Target, the bacterial dual-action ribosomal maturation protein DarP: MTHMEEEKKSKTQAKKEMHDLQKLGERLSELSASQIDGMPVPDKLKEALHFVKTIKSHGARSRQMQYIGALMRDVDMEPVQTSLGLIQSGHKIDVAAFLETEKLRDRLLEDNKDALEEVVTRFPEIDRQHLNQLVRNARKESDQNKPPKSKKALFRYLKDFVDNENSIR

Starting binder, a 73-residue helical minibinder: QEMTPEEAEKFLEEIAEALGTEEFQEELKDPEFAKKLFDQMMEAHENHADNPKIMEMLREVAEQIQAAMEAAQ

Co-folded model of the target and the binder:
């Protein structure tokens, strides 16, 4: 009974499983190099995932993704899904980090001296001089109707500290 | 390819409307879908940093997504 059920999967079940593996392979290929190294998958699959990141040709990448899909058929997907779930928990934290970073940036740009002291106190490793320079430059760019280069840089700089604070929790 | 301001507004309006449905909230449980959606939002955030309407819409949509993801736990 169980032996025959495993060998006689329906065409619909086999098609669904292949589609699920393709989706999972694409998700794995989007992970960072360090995230791939931490995945509970065979070294051969890790090598294939690292290699696909170096491929610039669309056709060559498509062929490498097919190879990745083939390798995944021999992998226990339950531990892989668990590890991806842990990474996605960090993604949920990233939404909160986005909102908090937006708030901090806007407070700093509203010429709020208390916001500067709050940020420096909250993030002791932050470079106060660099932070001040980004704020001043962002205000100047806004006043002169220039592209918001420093406003974007300020957001990215603050987000690094907010992200690191959340990862310690 | 970057969205125009009008395309970004329409994108954000559609997400806000979709968040009111159980179907879309169910899709947000898929980590791949949630990541792709958030990546598109982050791209719009960077490309329209000098557009107050889009920045406010992004903030509001992000708050709704966060609430929906917390409710799904």
């Amino acid at each position: 009974m169980t032996h025959m059920e495993e060998e006689k999967k329906s065409k619909t079940q086999a098609k669904k499983e292949m589609h699920d593996l393709q989706k999972l392979g694409e998700r794995l290929s989007e992970l960072s190099a360090s995230q791939i190294d931490g995945m509970p998958v065979p070294d051969k699959l890790k090598e294939a995932l690292h290699f696909v990141k170096t491929i610039k040709s669309h056709g060559a990448r498509s062929r490498q993704m097919q190879y990745i899909g083939a390798l995944m058929r021999d992998v226990d997907m339950e531990p892989v899904q668990t590890s991806l779930g842990l990474i996605q928990s960090g993604h949920k934290i990233d939404v909160a980090a986005f909102l908090e970073t937006e708030k901090l940036r806007d407070r700093l740009l509203e010429d709020n001296k208390d916001a500067l002291e709050e940020v420096v106190t909250r993030f002791p490793e932050i470079d106060r001089q660099h932070l001040n320079q980004l704020v001043r430059n962002a205000r100047k760019e806004s006043d002169q109707n220039k592209p918001p280069k420093s406003k974007k840089a300020l957001f990215r700089y603050l987000k690094d500290f907010v992200d690191n604070e959340n990862s310690i929790r | 390819q970057e969205m125009t301001p009008e395309e970004a507004e329409k994108f954000l309006e559609e997400i806000a409307e979709a968040l009111g449905t159980e179907e879309f909230q169910e899709e947000l449980k898929d980590p791949e879908f949630a990541k792709k959606l958030f990546d598109q939002m982050m791209e719009a955030h960077e490309n329209h940093a000098d557009n107050p309407k889009i920045m406010e819409m992004l903030r509001e949509v992000a708050e709704q997504i966060q609430a929906a993801m917390e409710a799904a736990q």

The site on DarP is mostly helical. It includes the stretch from Leu84 to Arg105, where nonpolar and charged side chains alternate, a patch from Arg27 to Leu31, and a lysine-rich segment from Lys146 to Arg156. The starting binder has no reliably modelled position on the target. All structures and binding effects here are computed, and none of these binders has been made or tested.

## Design 1: E32Q and E46D

With E32Q and E46D, the design ranks worse than the start. Both edits lie in binder helix 3, one removing a negative charge and the other shortening an acidic side chain. Neither binder docks convincingly, so contacts cannot explain the difference.

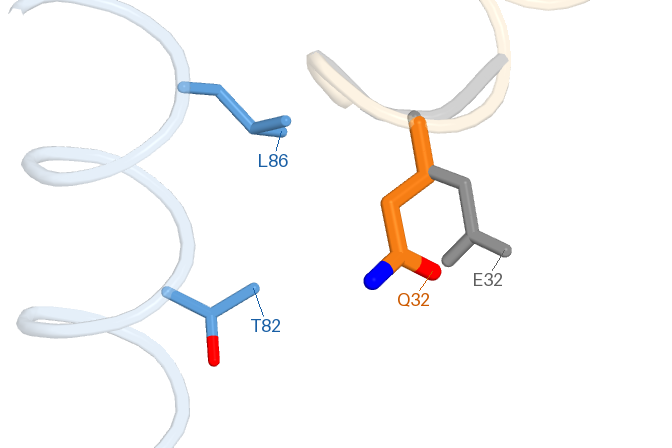
E32Q near target Thr82 and Leu86, with the old binder laid onto the new pose (old side chain gray, new orange, target residues blue). The close-ups each come from a single predicted structure, whose polar contacts are dashed; the text goes by what most predictions agree on, which may be fewer bonds.

## Design 2: A34R and Q66E

Combining A34R and Q66E reduces predicted binding. The edits add a positive charge to helix 3 and a negative one to helix 4. Placement remains uncertain and the cause is unclear. The start is still the current lead.

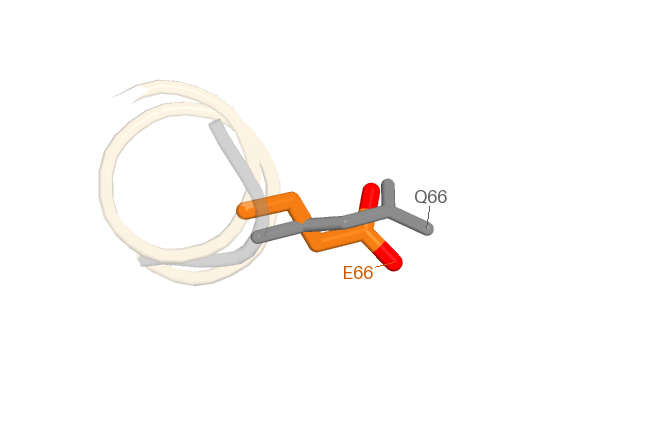
Q66E, with the old binder laid onto the new pose and no target residue near enough to draw.

## Design 3: F38M

F38M leaves predicted binding essentially unchanged and is not kept. A flexible nonpolar chain replaces an aromatic ring in helix 3. Without a dependable pose, this says little about what the position needs.

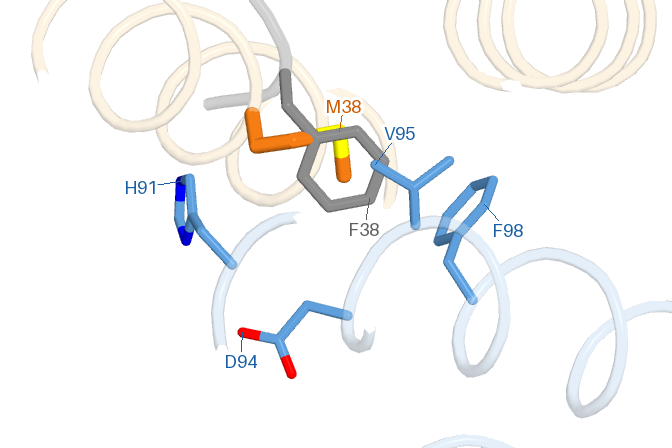
F38M with target His91, Asp94, Val95 and Phe98.

## Design 4: A49I

A49I ranks better and becomes the current lead. The binder now adopts a credible pose, with Ile49, in the loop after helix 3, resting against target Pro148, Lys151 and Lys152. Lysine is charged only at its tip, and its carbon stem offers nonpolar surface, as does a proline ring. Isoleucine probably covers that surface where alanine is too short.

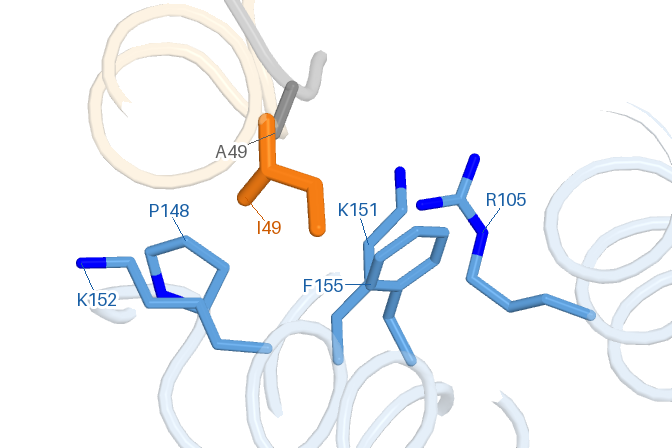
A49I with target Arg105, Pro148, Lys151, Lys152 and Phe155.

## Design 5: M69I

Predicted binding is about the same with M69I, so the current lead stays. In helix 4, Met69 touches target Ile93, whereas Ile69 touches Lys92. One nonpolar contact seems to substitute for another.

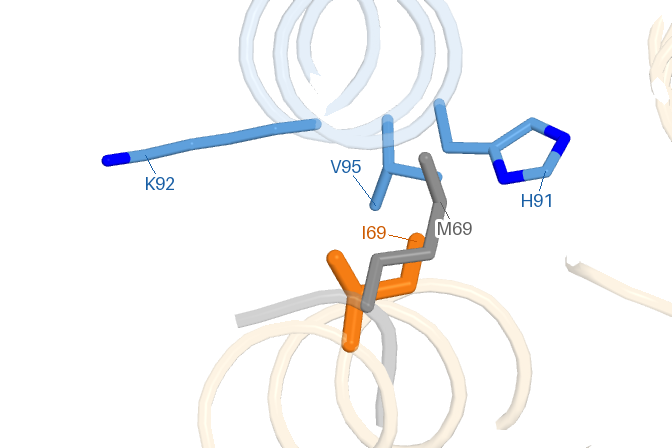
M69I with target His91, Lys92 and Val95, the old binder laid onto the new pose.

## Design 6: H45Y and A72D

The design carrying H45Y and A72D ranks far worse. Binder His45, in helix 3, lies against target Phe98, Glu102 and Phe155 and hydrogen-bonds to Glu102, while Ala72 has no consistent partner. After the edits, the pose is no longer reliable. Tyrosine may be too large for the histidine's niche, but the new charge at position 72 could also contribute.

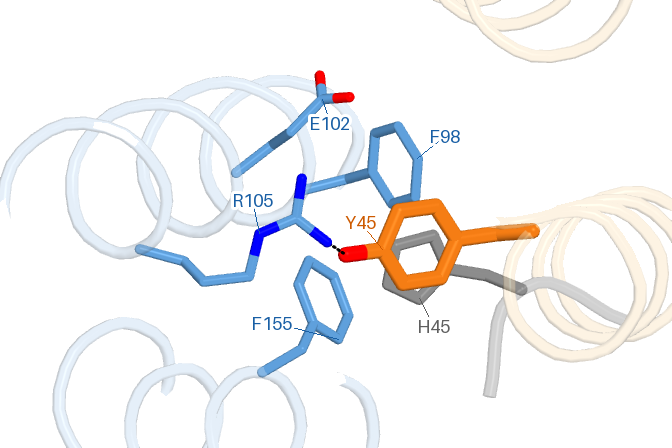
H45Y with target Phe98, Glu102, Arg105 and Phe155.

## Design 7: A62L

A62L reduces predicted binding. Ala62, in helix 4, sits against target Phe98 and Leu99. Leu62 meets Val95 and Phe98 instead, and the pose shifts: binder Ile49 gains target Arg105, but binder Phe38 loses Phe98. The likely lesson is that a snug position has no room for extra bulk, even when its neighbors are nonpolar.

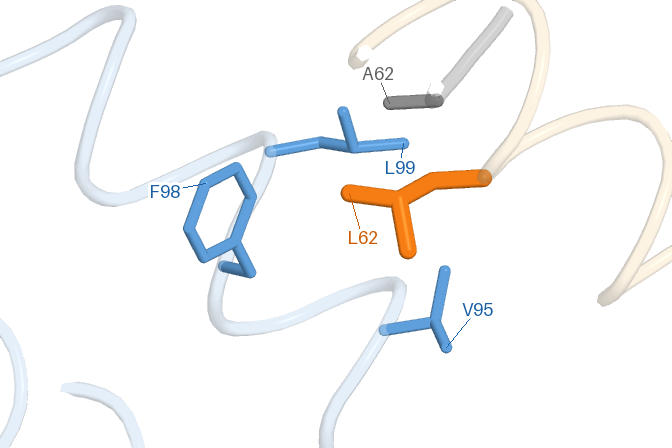
A62L with target Val95, Phe98 and Leu99.

## Design 8: Q66L

Q66L improves predicted binding and joins A49I in the current lead. Gln66, in helix 4, contacts target Val95, whereas Leu66 lies against Lys92 and Ala96. Leucine plausibly suits these carbon surfaces because it has no polar amide to bury.

Contacts also change farther away. The backbones of binder Leu28 and Lys29 gain hydrogen bonds to target Gln88 and Arg27, respectively, although binder Asp30 comes close to the like-charged target Glu30. The benefit may therefore be partly indirect.

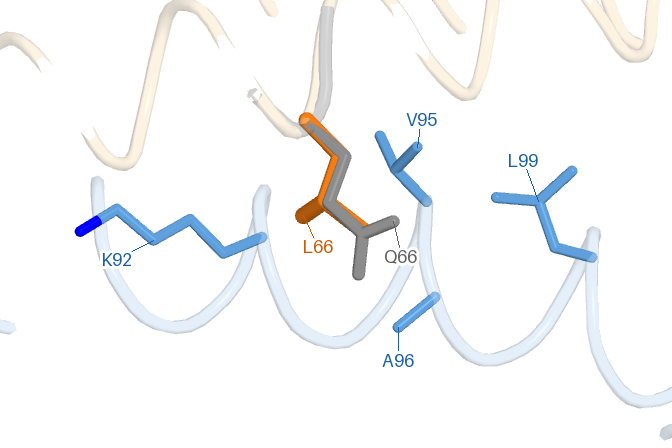
Q66L with target Lys92, Val95, Ala96 and Leu99, the old binder laid onto the new pose.

## Design 9: L66E and M69R

Together, L66E and M69R greatly reduce predicted binding. In the current lead, Leu66 contacts target Lys92 and Ala96, and Met69 contacts His91 and Lys92. With both positions charged, the binder has no well-defined placement. Burying charges is costly, and arginine might also repel Lys92, but the two effects cannot be separated.

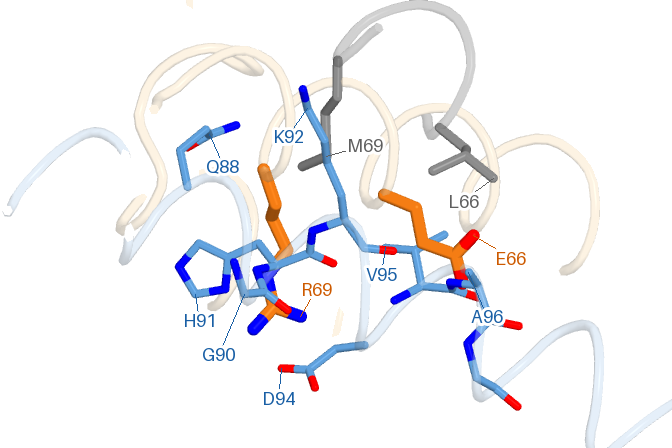
M69R and L66E, laid onto the earlier pose, with target residues including Gln88, His91, Lys92, Val95 and Ala96.

## Design 10: I49E

I49E ranks worse. Ile49 touches target Arg105, Pro148, Lys151 and Lys152, and its backbone hydrogen-bonds to Lys151. Glu49 keeps the Lys152 contact and forms a salt bridge with Arg105, but gives up Pro148 and Lys151 and approaches the negatively charged Glu102.

Elsewhere, binder Met42 gains target Phe155, while binder Glu46 loses its contact with Lys152, Asp50 its salt bridge to Lys151, and Met69 its contact with His91. An acid looks attractive among basic residues, yet one new ion pair apparently cannot repay these losses.

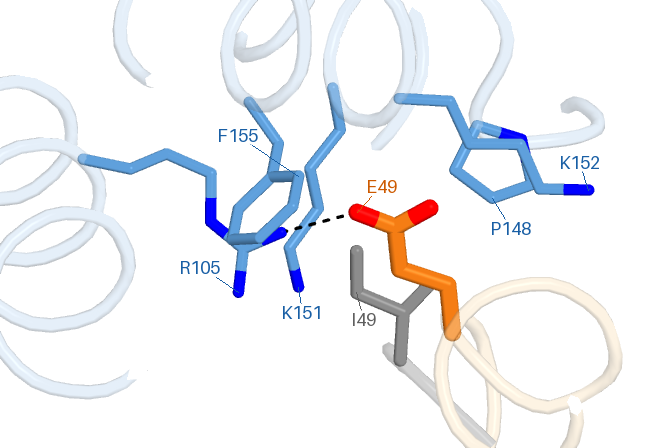
I49E with target Arg105, Pro148, Lys151, Lys152 and Phe155.

## Design 11: I65V

I65V makes no appreciable difference to predicted binding and is set aside. Both side chains only graze target Val95 from helix 4, so trimming one carbon probably matters little. Binder Leu58 gains target Phe98 and Met69 gains Val95, without evident benefit.

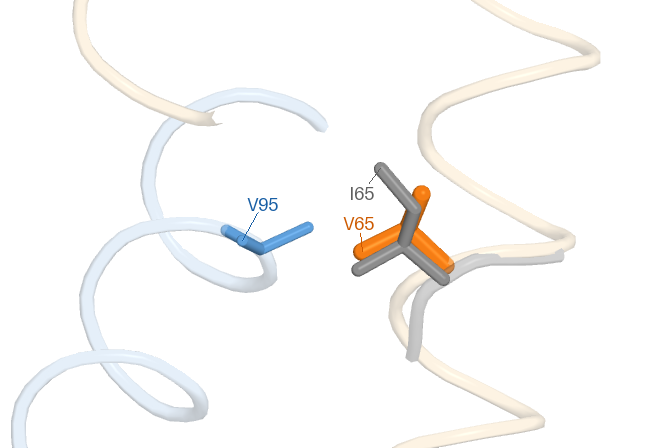
I65V with target Val95.

## Design 12: I49L and D50N

With I49L and D50N, the design ranks level with the current lead, which stays. Leu49 retains target Pro148, Lys151 and Lys152 and the backbone hydrogen bond, though not Arg105. Asn50 still touches Pro148 but trades the Lys151 salt bridge for a hydrogen bond to the Lys146 backbone. The loop seems to tolerate these similar-sized replacements, although their effects could offset each other.

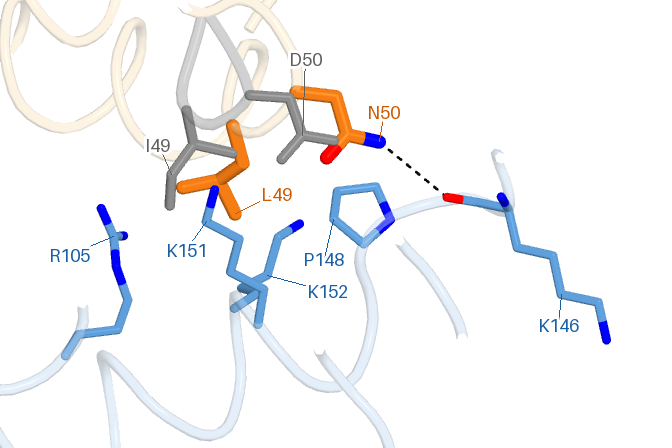
I49L and D50N with target Arg105, Lys146, Pro148, Lys151 and Lys152.

## Design 13: E32V

Predicted binding improves with E32V, which is added to the current lead. Binder Glu32 lies against target Glu30, placing two acids together. Val32 keeps that contact and also reaches Leu31. The gain comes despite the loss of the binder Lys29 hydrogen bond to Arg27 and the Ala34 contact with His91.

Both charge removal and nonpolar contact may help. E32Q also removes the charge and ranks worse in design 1, but it comes with a second edit and no settled pose, so it cannot distinguish these explanations.

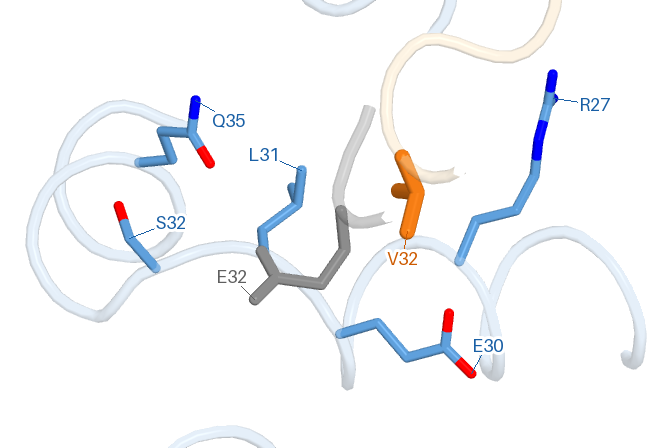
E32V with target Arg27, Glu30, Leu31, Ser32 and Gln35.

## Design 14: I15T and R59M

The pair I15T and R59M ranks better, and both edits enter the current lead. Position 15, in helix 1, has no persistent target contact before or after. In helix 4, Arg59 only brushes target Leu99, whereas Met59 lies across Phe98, Leu99, Glu102 and Lys103. Binder Glu46 also gains a salt bridge and a backbone hydrogen bond to Lys152, and Met55 reaches Glu102.

Flexible, uncharged methionine is well suited to covering this mixed surface. The contacts suggest a role for it, but neither edit is tried alone.

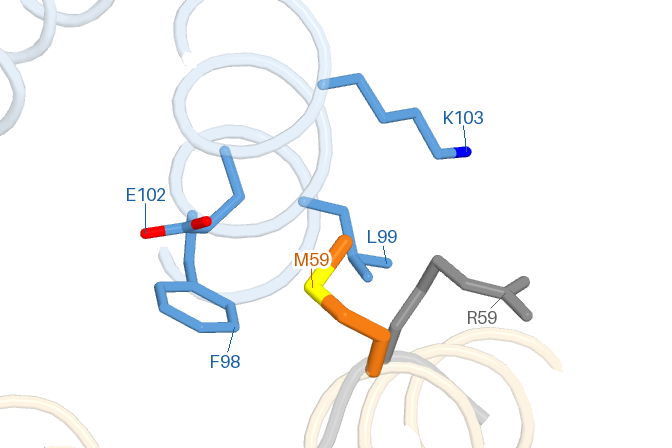
R59M with target Phe98, Leu99, Glu102 and Lys103.

## Design 15: I49P and M59Q

I49P with M59Q causes a large drop in predicted binding. Ile49, against target Arg105, Pro148, Lys151 and Lys152, and Met59, across the patch around Phe98, are replaced at once, and the pose becomes uncertain. Proline restricts the loop backbone, while glutamine puts a polar group on a partly nonpolar surface. Either or both could be responsible.

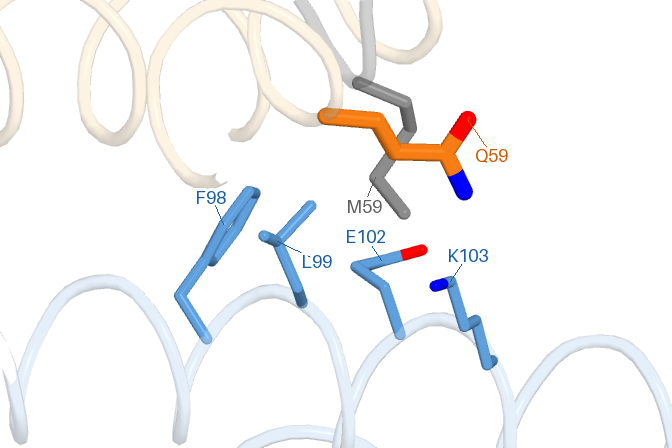
M59Q, laid onto the earlier pose, with target Phe98, Leu99, Glu102 and Lys103.

## Design 16: F38H

With F38H, predicted binding is reduced. Binder Phe38 contacts target Asp94, Val95 and Phe98, while the smaller, more polar His38 no longer reaches Phe98. Binder Ala34 regains His91 and Gln73 hydrogen-bonds to Lys92, but these additions apparently do not replace the nonpolar contact. The neutral result for methionine in design 3 precedes a reliable pose, leaving open whether a ring is required.

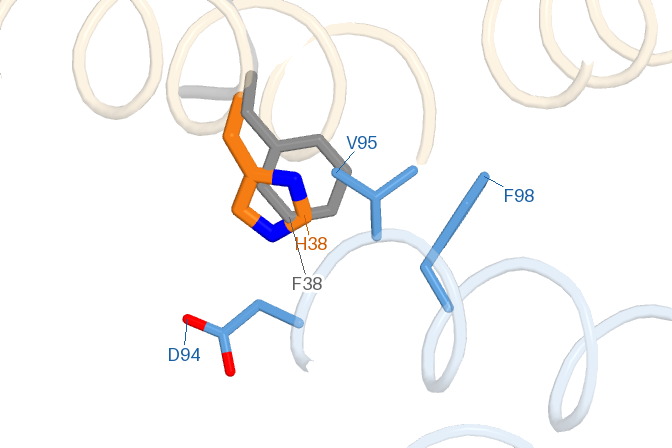
F38H with target Asp94, Val95 and Phe98.

## Design 17: E46N and M59I

E46N and M59I leave predicted binding roughly where it is, and neither is kept. Asn46 preserves the backbone hydrogen bond to target Lys152 but loses the salt bridge and the packing of Glu46. Ile59 still covers Phe98, Leu99 and Glu102, though not Lys103. Binder Glu63 also loses its salt bridge to Lys103, and Leu66 its contact with Leu99. These two salt bridges appear dispensable in this combination.

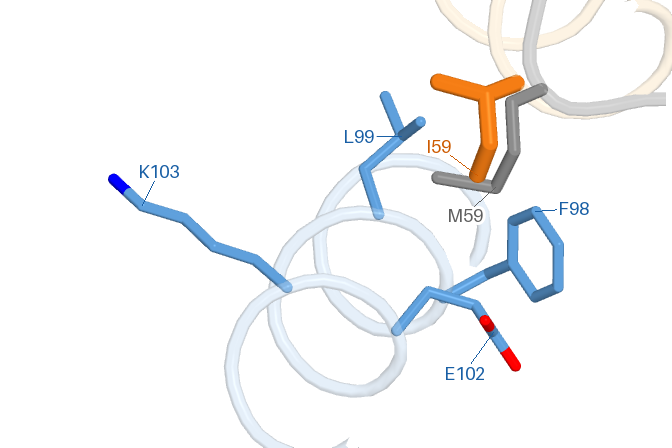
M59I with target Phe98, Leu99, Glu102 and Lys103.

## The resulting binder

Design 14 is the best overall, carrying I15T, E32V, A49I, R59M and Q66L. It ranks far better than the start, and its interface is modelled with confidence.

Final sequence: QEMTPEEAEKFLEETAEALGTEEFQEELKDPVFAKKLFDQMMEAHENHIDNPKIMEMLMEVAEQILAAMEAAQ

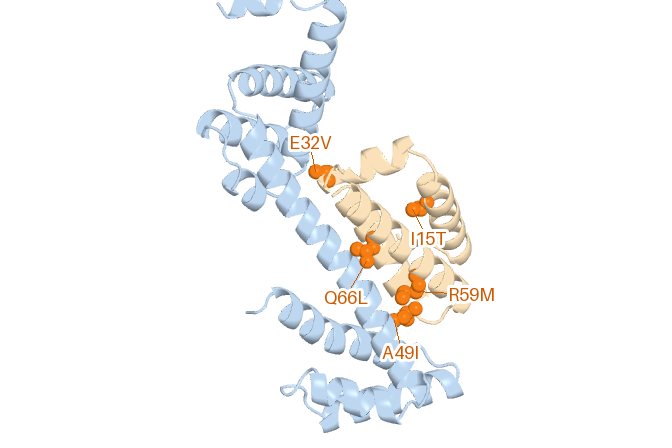
The whole final complex, with the target pale blue, the binder pale orange and side chains that differ from the start as orange spheres.

## What DarP wants from a binder

The predictions favor nonpolar coverage of target Val95, Ala96, Phe98 and Leu99 by binder helices 3 and 4. Phe38, Met42, Leu58, Met59, Ala62 and Leu66 supply it. Size matters: phenylalanine is preferred to histidine at binder position 38, alanine to leucine at 62, and leucine to glutamine at 66. At 59, methionine and isoleucine both appear in designs that rank well. Binder His45, with its hydrogen bond to target Glu102, is worth keeping, although it is never edited alone.

At one end of the interface, the predictions favor a branched nonpolar side chain at binder position 49, against target Pro148 and the stems of Lys151 and Lys152. At the other, they favor valine at 32, beside target Glu30 and Leu31. The salt bridges from binder Glu46, Asp50 and Glu63 seem more negotiable.

The predictions argue against acids at binder positions 32 and 49, extra bulk at 62 and histidine at 38. The largest predicted losses come from paired edits: charges at 66 and 69, Tyr45 with Asp72, and Pro49 with Gln59. Even beside DarP's charged residues, the modelled preference is often for a well-fitted nonpolar side chain.